The target is UPF0201 protein ENM55_04130 from a Thermoproteota archaeon, or possibly one domain of it. The site combines helical surface with neighbouring loops, and the binder is a 70-residue helical minibinder.

Target sequence: MYVEVKVVIKPTEDENKVRYALDNVFTYEKLEYKNYDEEIYMIATSTKIDSLKKIAELVKKERKELSVRNLLLKSLENNQIKFKLNKQAAYMKKLSFVTVKEETPLGAIEFKIFSENIKEIIDYIAPLPKIKTLQYRTREFNIEETE

Starting binder: QLSPARKRAVLRYMLEVRRANRHLSREERERRAREIRNMFMPPEMRRVAEQFIRAGGEREADIERIVAQM

This is the structural model for those sequences.
Amino acid sequence: MYVEVKVVIKPTEDENKVRYALDNVFTYEKLEYKNYDEEIYMIATSTKIDSLKKIAELVKKERKELSVRNLLLKSLENNQIKFKLNKQAAYMKKLSFVTVKEETPLGAIEFKIFSENIKEIIDYIAPLPKIKTLQYRTREFNIEETE
Amino acid sequence: QLSPARKRAVLRYMLEVRRANRHLSREERERRAREIRNMFMPPEMRRVAEQFIRAGGEREADIERIVAQM
Repeated sequence: MYVEVKVVIKPTEDENKVRYALDNVFTYEKLEYKNYDEEIYMIATSTKIDSLKKIAELVKKERKELSVRNLLLKSLENNQIKFKLNKQAAYMKKLSFVTVKEETPLGAIEFKIFSENIKEIIDYIAPLPKIKTLQYRTREFNIEETE
Repeated sequence: QLSPARKRAVLRYMLEVRRANRHLSREERERRAREIRNMFMPPEMRRVAEQFIRAGGEREADIERIVAQM
């Protein structure tokens, strides 16, 4: 598996504050800085699933497993999922996904996750409810009816 | 203390913040703008950000007017 996380440091932002926001949602093995068009980007990477532990903990704490799981599944393409987190929310140790059509002056914390077993990653971040709960509500029921 | 170019960078940043929050009431927009300023902006830039918040600019042209008033 491979996780790449990218976040901009705007010219008007303190690098340490932006890194703090990143650190609240990702545990990277490597961190690089790259300059593009007078902006600095932090590029953080990991090959370990526990790099995503902080996100999984926030999903559980905020009780967002089903909504986050649906969001991740919608992003799934060729063993890749991707999503964007709000920098402000991440700084406050909150989980807020940047959806399309939102213009953000701060940029976003952008995740790209590749895995030969991408379902395992989705299950790690946003686990399904216990088996009892699954019997009464199931995403699989809707999928099975169409396929 | 800041160069005019850096002042303009701060004002453009705050204009983008205002545009992103234009659906909110004026009081809420100002509160959000100050939160973002305090969260990510270095202290030396915050006075320029406050000038923008109080001036109420909505367009790029308003940035030059605000710079001239400093």

None of these binders has been made or assayed, so every structure and binding effect is a prediction.

In the starting model, binder helix 1 lays V10, Y13 and A20 against the target loops around T12 and P105. Helix 2 brings I36, M39 and F40 to the surface around target Q88 and Y91. Each round mutates the incumbent, meaning the best design so far, and all mutations are in the binder.

## Round 1: A9L/E16Q

A9L/E16Q is predicted to strengthen binding and becomes the incumbent. In helix 1, A9 only grazes target T12, while the longer leucine also reaches P11. Position 16 loses its negative charge but stays in light contact with target P105. Extra nonpolar contact with the P11 ring is a plausible benefit, although the two mutations cannot be judged separately.

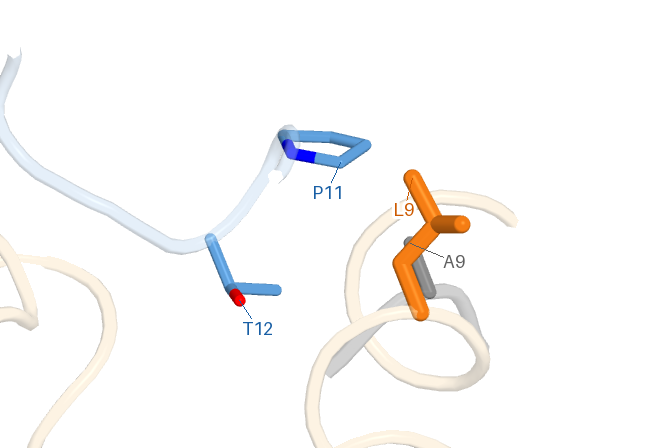
A9L beside target P11 and T12, with the old side chain in gray, the new one in orange and target residues in blue. In every panel, a dashed line is a polar contact in that particular model; the description keeps to bonds found in a majority of the models.

## Round 2: I36V/P42T

I36V/P42T is expected to hurt badly and is dropped. In the incumbent, I36 of helix 2 rests against target Q88 and L106, and loop residue P42 meets target E13. The variant cannot be placed reliably on the target, so its contacts are unknown. Valine may leave a gap, and threonine may loosen a loop that proline holds in shape.

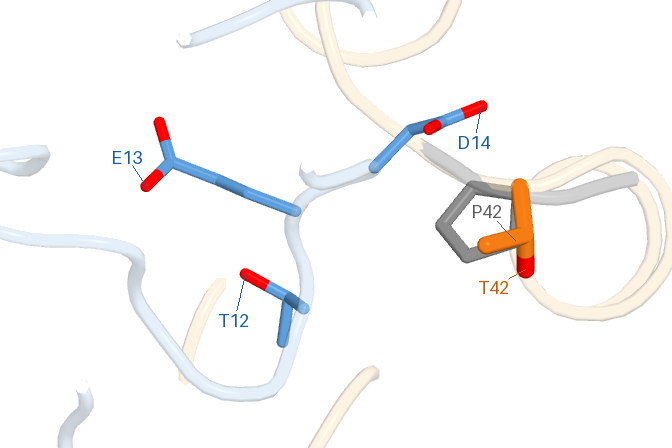
P42T with target T12, E13 and D14.

## Round 3: Y13R/V17T

With Y13R/V17T, predicted binding weakens sharply, so the incumbent stays. Y13 in helix 1 lies against target K10, T12, E13 and L106 and hydrogen-bonds to E13, while binder V17 skims P105 and L106. No dependable bound arrangement emerges for the variant. Arginine could in principle pair with E13, but it lacks the aromatic ring, and threonine puts a hydroxyl beside nonpolar target residues.

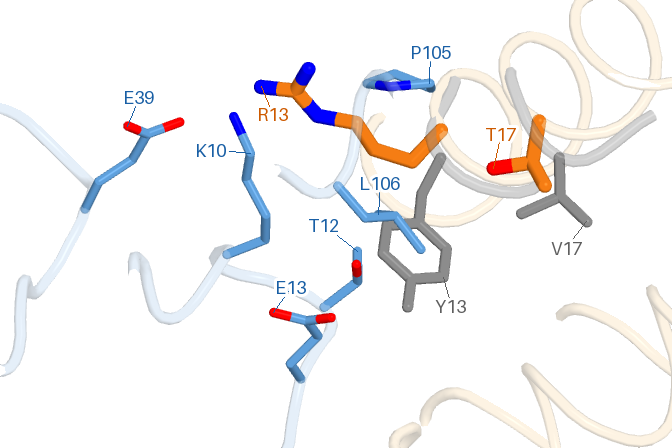
Y13R and V17T among target residues including K10, T12, E13, P105 and L106.

## Round 4: Y13F/A20V

Y13F/A20V is predicted to weaken binding greatly and is not kept. Without the hydroxyl, F13 loses the hydrogen bond to target E13 and its contact with K10 and E13, lying instead against T12, P105 and L106. Further along helix 1, V20 adds target E103 to alanine's contact with P105. Binder M39 also gains a backbone hydrogen bond to target K17. The missing hydroxyl is a reasonable suspect, but valine may share the blame.

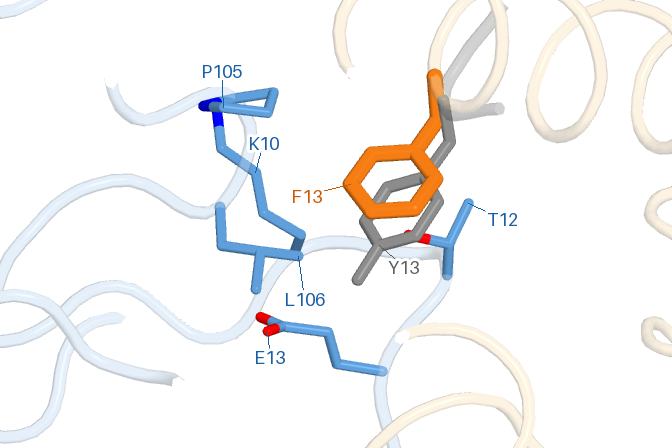
Y13F with target K10, T12, E13, P105 and L106.

## Round 5: L9A/F40W

L9A/F40W is expected to hurt severely, and the incumbent stands. L9A undoes the earlier extension toward target P11. F40, in helix 2, is surrounded by target E13, K17, V18, K87, Q88, Y91 and L106, and its backbone hydrogen-bonds to that of D14. Tryptophan may not fit a space that suits a phenyl ring, but the variant yields no trustworthy complex in which to check.

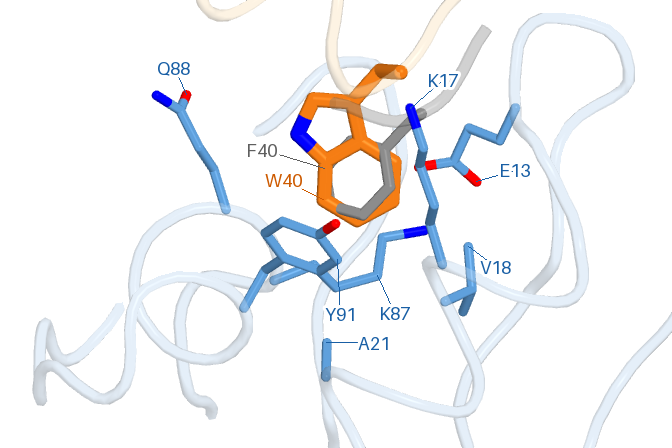
F40W amid target E13, K17, V18, A21, K87, Q88 and Y91.

## Round 6: R18M/M45T

Much weaker binding is predicted for R18M/M45T, which is discarded. Position 18 in helix 1 has no lasting target contact either way. In helix 3, M45 leans on target T12, which the shorter threonine hardly reaches. Binder F40 also loses target L106 and binder P42 loses E13, although binder R6 gains a hydrogen bond to the backbone of target P11. These scattered changes suggest that the binder sits differently.

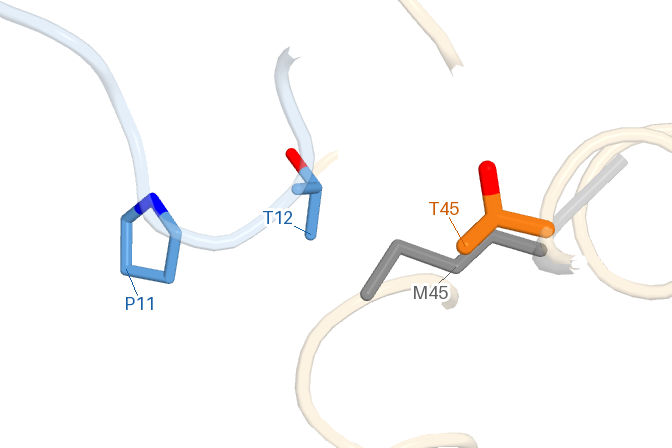
M45T next to target P11 and T12.

## Round 7: M39W/F40Y

M39W/F40Y is predicted to weaken binding substantially and is set aside. The incumbent's M39 stretches across target Q88, Y91 and M92, beside the pocket holding binder F40. How the variant would sit is uncertain. A rigid indole may follow this surface less well than flexible methionine, and the tyrosine hydroxyl may find neither room nor a partner in the pocket.

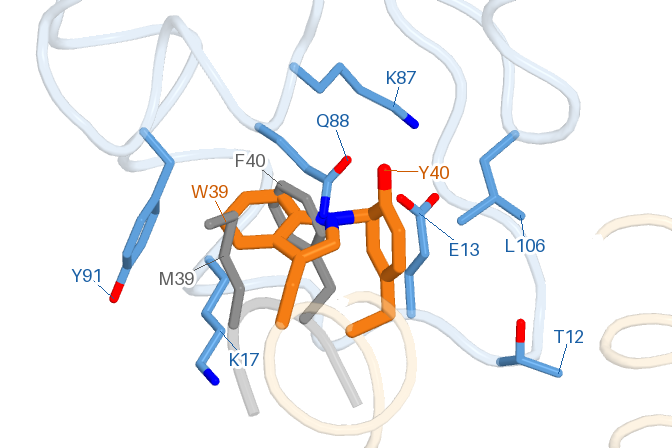
M39W and F40Y with target residues including E13, K17, K87, Q88 and Y91.

## Round 8: L11A/I66V

L11A/I66V is expected to help, and joins A9L/E16Q in the new incumbent. Position 11 is in helix 1 and position 66 in helix 4. Both side chains get smaller, and neither consistently touches the target before or after, so the contacts do not explain the gain. A change in how the binder's own helices settle is one possibility.

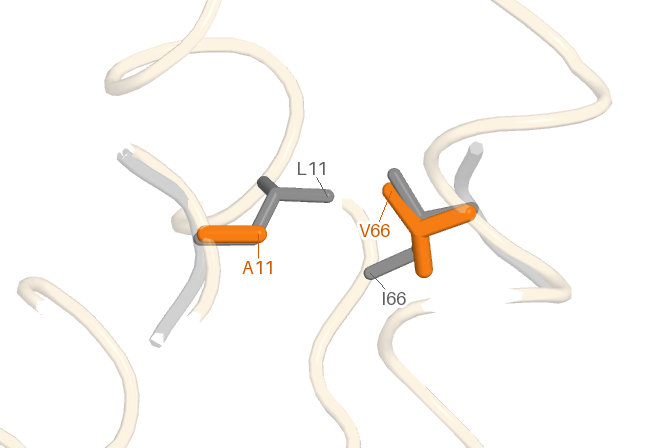
L11A and I66V, with no target residue near enough to be drawn.

## Round 9: A20S/M39A

For A20S/M39A the prediction is a large loss of binding, so neither is kept. S20 still meets target P105, but A39 holds only Y91, giving up Q88 and M92. Binder F40 picks up target A21, while the incumbent's salt bridge from binder R22 to target E103 disappears. Losing methionine's reach probably matters, though a polar serine beside proline could also cost something.

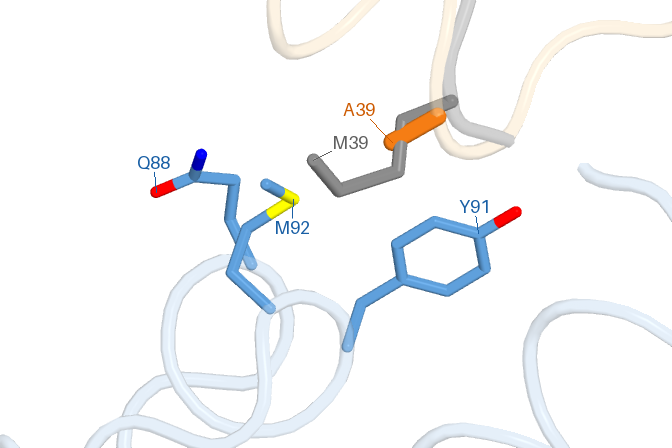
M39A facing target Q88, Y91 and M92.

## Round 10: R6M/V10I

R6M/V10I, both in helix 1, is expected to hurt considerably and is dropped. Position 6 makes no persistent target contact with either side chain. Although larger than valine, I10 only brushes target T12, where V10 sits firmly. Binder Y13 loses its hydrogen bond and packing with target E13, and binder V17 leaves P105, while F40 gains target A21. The added bulk may nudge helix 1 out of position.

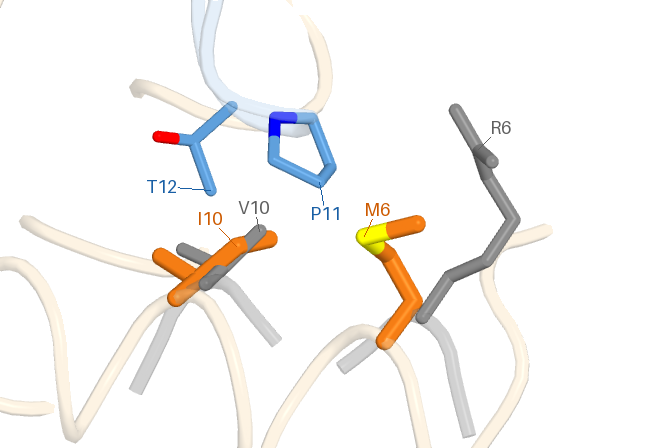
V10I and R6M with target P11 and T12.

## Round 11: N38Y/P42W

N38Y/P42W is predicted to weaken binding, leaving the incumbent in place. In helix 2, N38's glancing contact with target K17 becomes a backbone hydrogen bond, but W42 gives up proline's contact with E13. Elsewhere, binder L9 gains target T12, A20 gains E103, and M39 bonds backbone to backbone with D14. Against that, binder Y13 lets go of target E13 and the R22 salt bridge breaks. The new contacts apparently do not repay those lost.

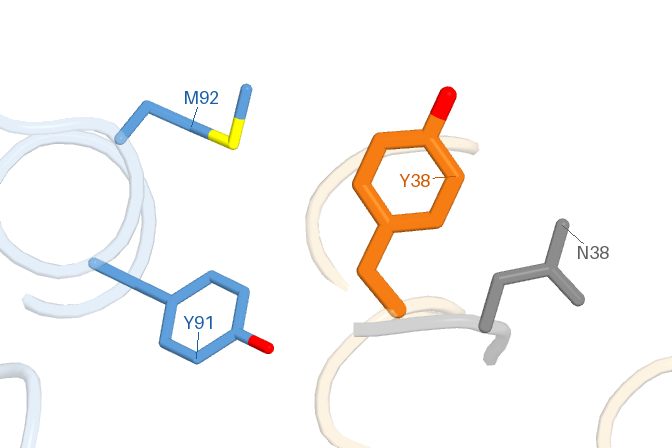
N38Y with target Y91 and M92.

## Round 12: A20M/F40L

A steep drop in binding is predicted for A20M/F40L, and it is rejected. L40 keeps target E13, K17, Q88, Y91 and the backbone bond to D14, but loses V18, K87 and L106, suggesting that it underfills the pocket. M20 reaches target L106 as well as P105. Binder V17 shifts from P105 to L106, V10 loses target T12, and the R22 salt bridge goes, while M39 gains a backbone hydrogen bond to target K17. Either mutation could drive this rearrangement.

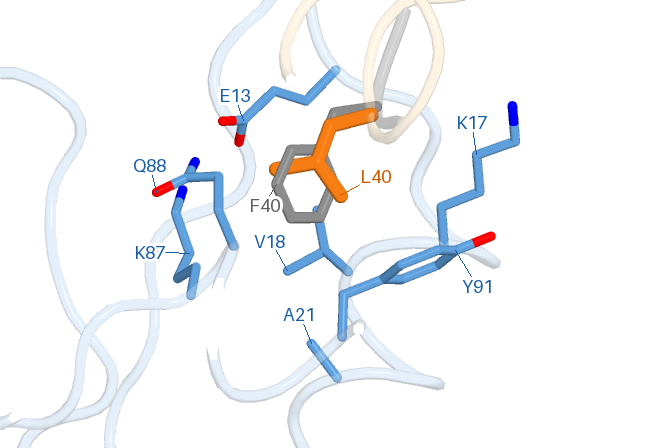
F40L amid target E13, K17, V18, A21, K87, Q88 and Y91.

## Round 13: M39Q/M45G

M39Q/M45G is expected to hurt greatly and is not carried forward. It replaces the methionine covering target Q88, Y91 and M92 and the one resting on T12, and the variant finds no convincing placement. Glutamine has similar length but is much more polar. Glycine removes the side chain altogether and may destabilize helix 3.

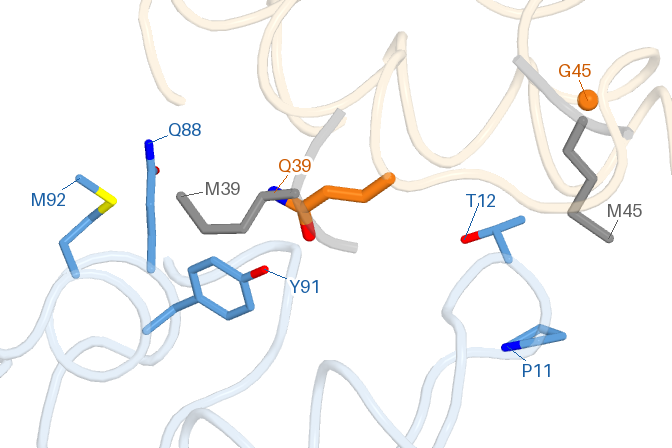
M39Q and M45G laid onto the earlier design's pose, with target P11, T12, Q88, Y91 and M92.

## Round 14: I36Q/F40Y

I36Q/F40Y is predicted to weaken binding drastically, so the incumbent holds. The original helix 2 side chains both contact target Q88 and L106, and the variant's binding geometry is too uncertain to describe. Each mutation adds a polar group to a nonpolar face, which is probably costly unless hydrogen bonds replace those it makes with water.

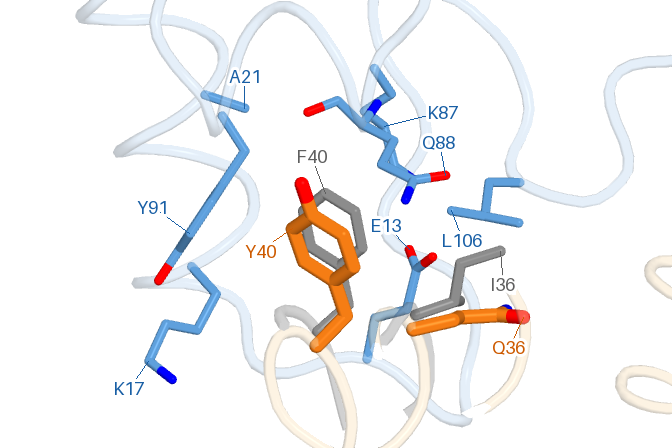
I36Q and F40Y laid onto the earlier design's pose, with target residues including K17, K87, Q88, Y91 and L106.

## Round 15: R22Y/M45L

R22Y/M45L is expected to hurt and is passed over. Loop residue R22 forms the salt bridge to target E103, whereas neutral tyrosine makes no stable target contact. L45 keeps methionine's contact with target T12. The lost charge pair is the most visible explanation, although leucine may also fit less well.

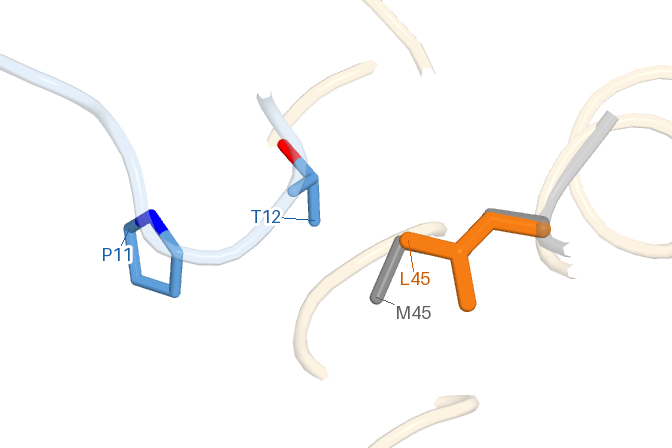
M45L beside target P11 and T12.

## Round 16: E35T/M45Y

Weaker binding is predicted for E35T/M45Y, and it is not adopted. In helix 2, T35 loses glutamate's faint contact with target Q88. Y45 still rests on target T12 and binder P42 gains D14, but the salt bridge from binder R22 to E103 is lost. That loss may contribute, though the contacts do not show which mutation causes it.

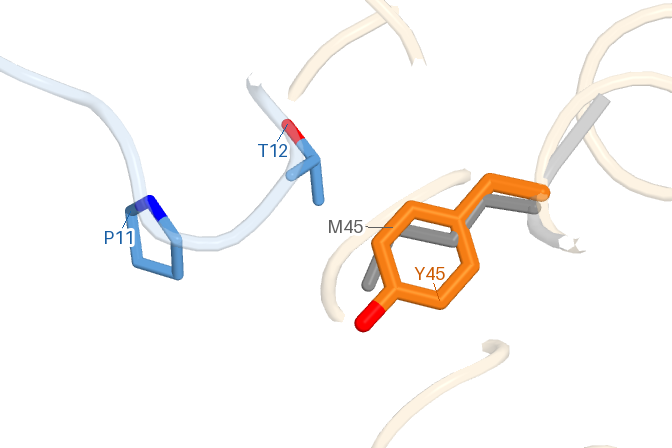
M45Y beside target P11 and T12.

## The resulting design

The best design is the round 8 incumbent, carrying A9L/L11A/E16Q/I66V. It is predicted to bind far better than the start, and its interface is modelled with confidence.

Final binder: QLSPARKRLVARYMLQVRRANRHLSREERERRAREIRNMFMPPEMRRVAEQFIRAGGEREADIERVVAQM

Compared with the start, binder L9 now sits against target P11, V17 has closed onto P105, and R22 pairs with E103.

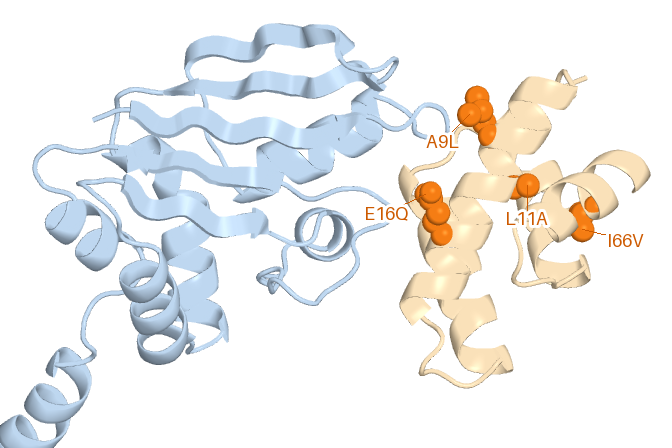
The whole final complex, with the target in pale blue, the binder in pale orange and side chains that differ from the start as orange spheres.

## What this target wants

Because the mutations come in pairs, preferences at single positions are inferences. The predictions favor phenylalanine at binder position 40, in the pocket lined by target K17, V18, K87, Q88 and Y91, with nonpolar I36 and M39 alongside. They also favor tyrosine at 13, whose ring meets the target loops while it hydrogen-bonds to E13.

Around these, the favored binder has leucine at 9 for target P11, valine at 10 and methionine at 45 for T12, and proline at 42 for E13. Small nonpolar residues at 17 and 20 suit target P105, and arginine at 22 complements E103.

The models argue against resizing the central side chains, making them more polar, or trading the bonds to target E13 and E103 for extra contacts elsewhere. The predicted gains come from positions at the rim or away from the interface, with the central residues left intact.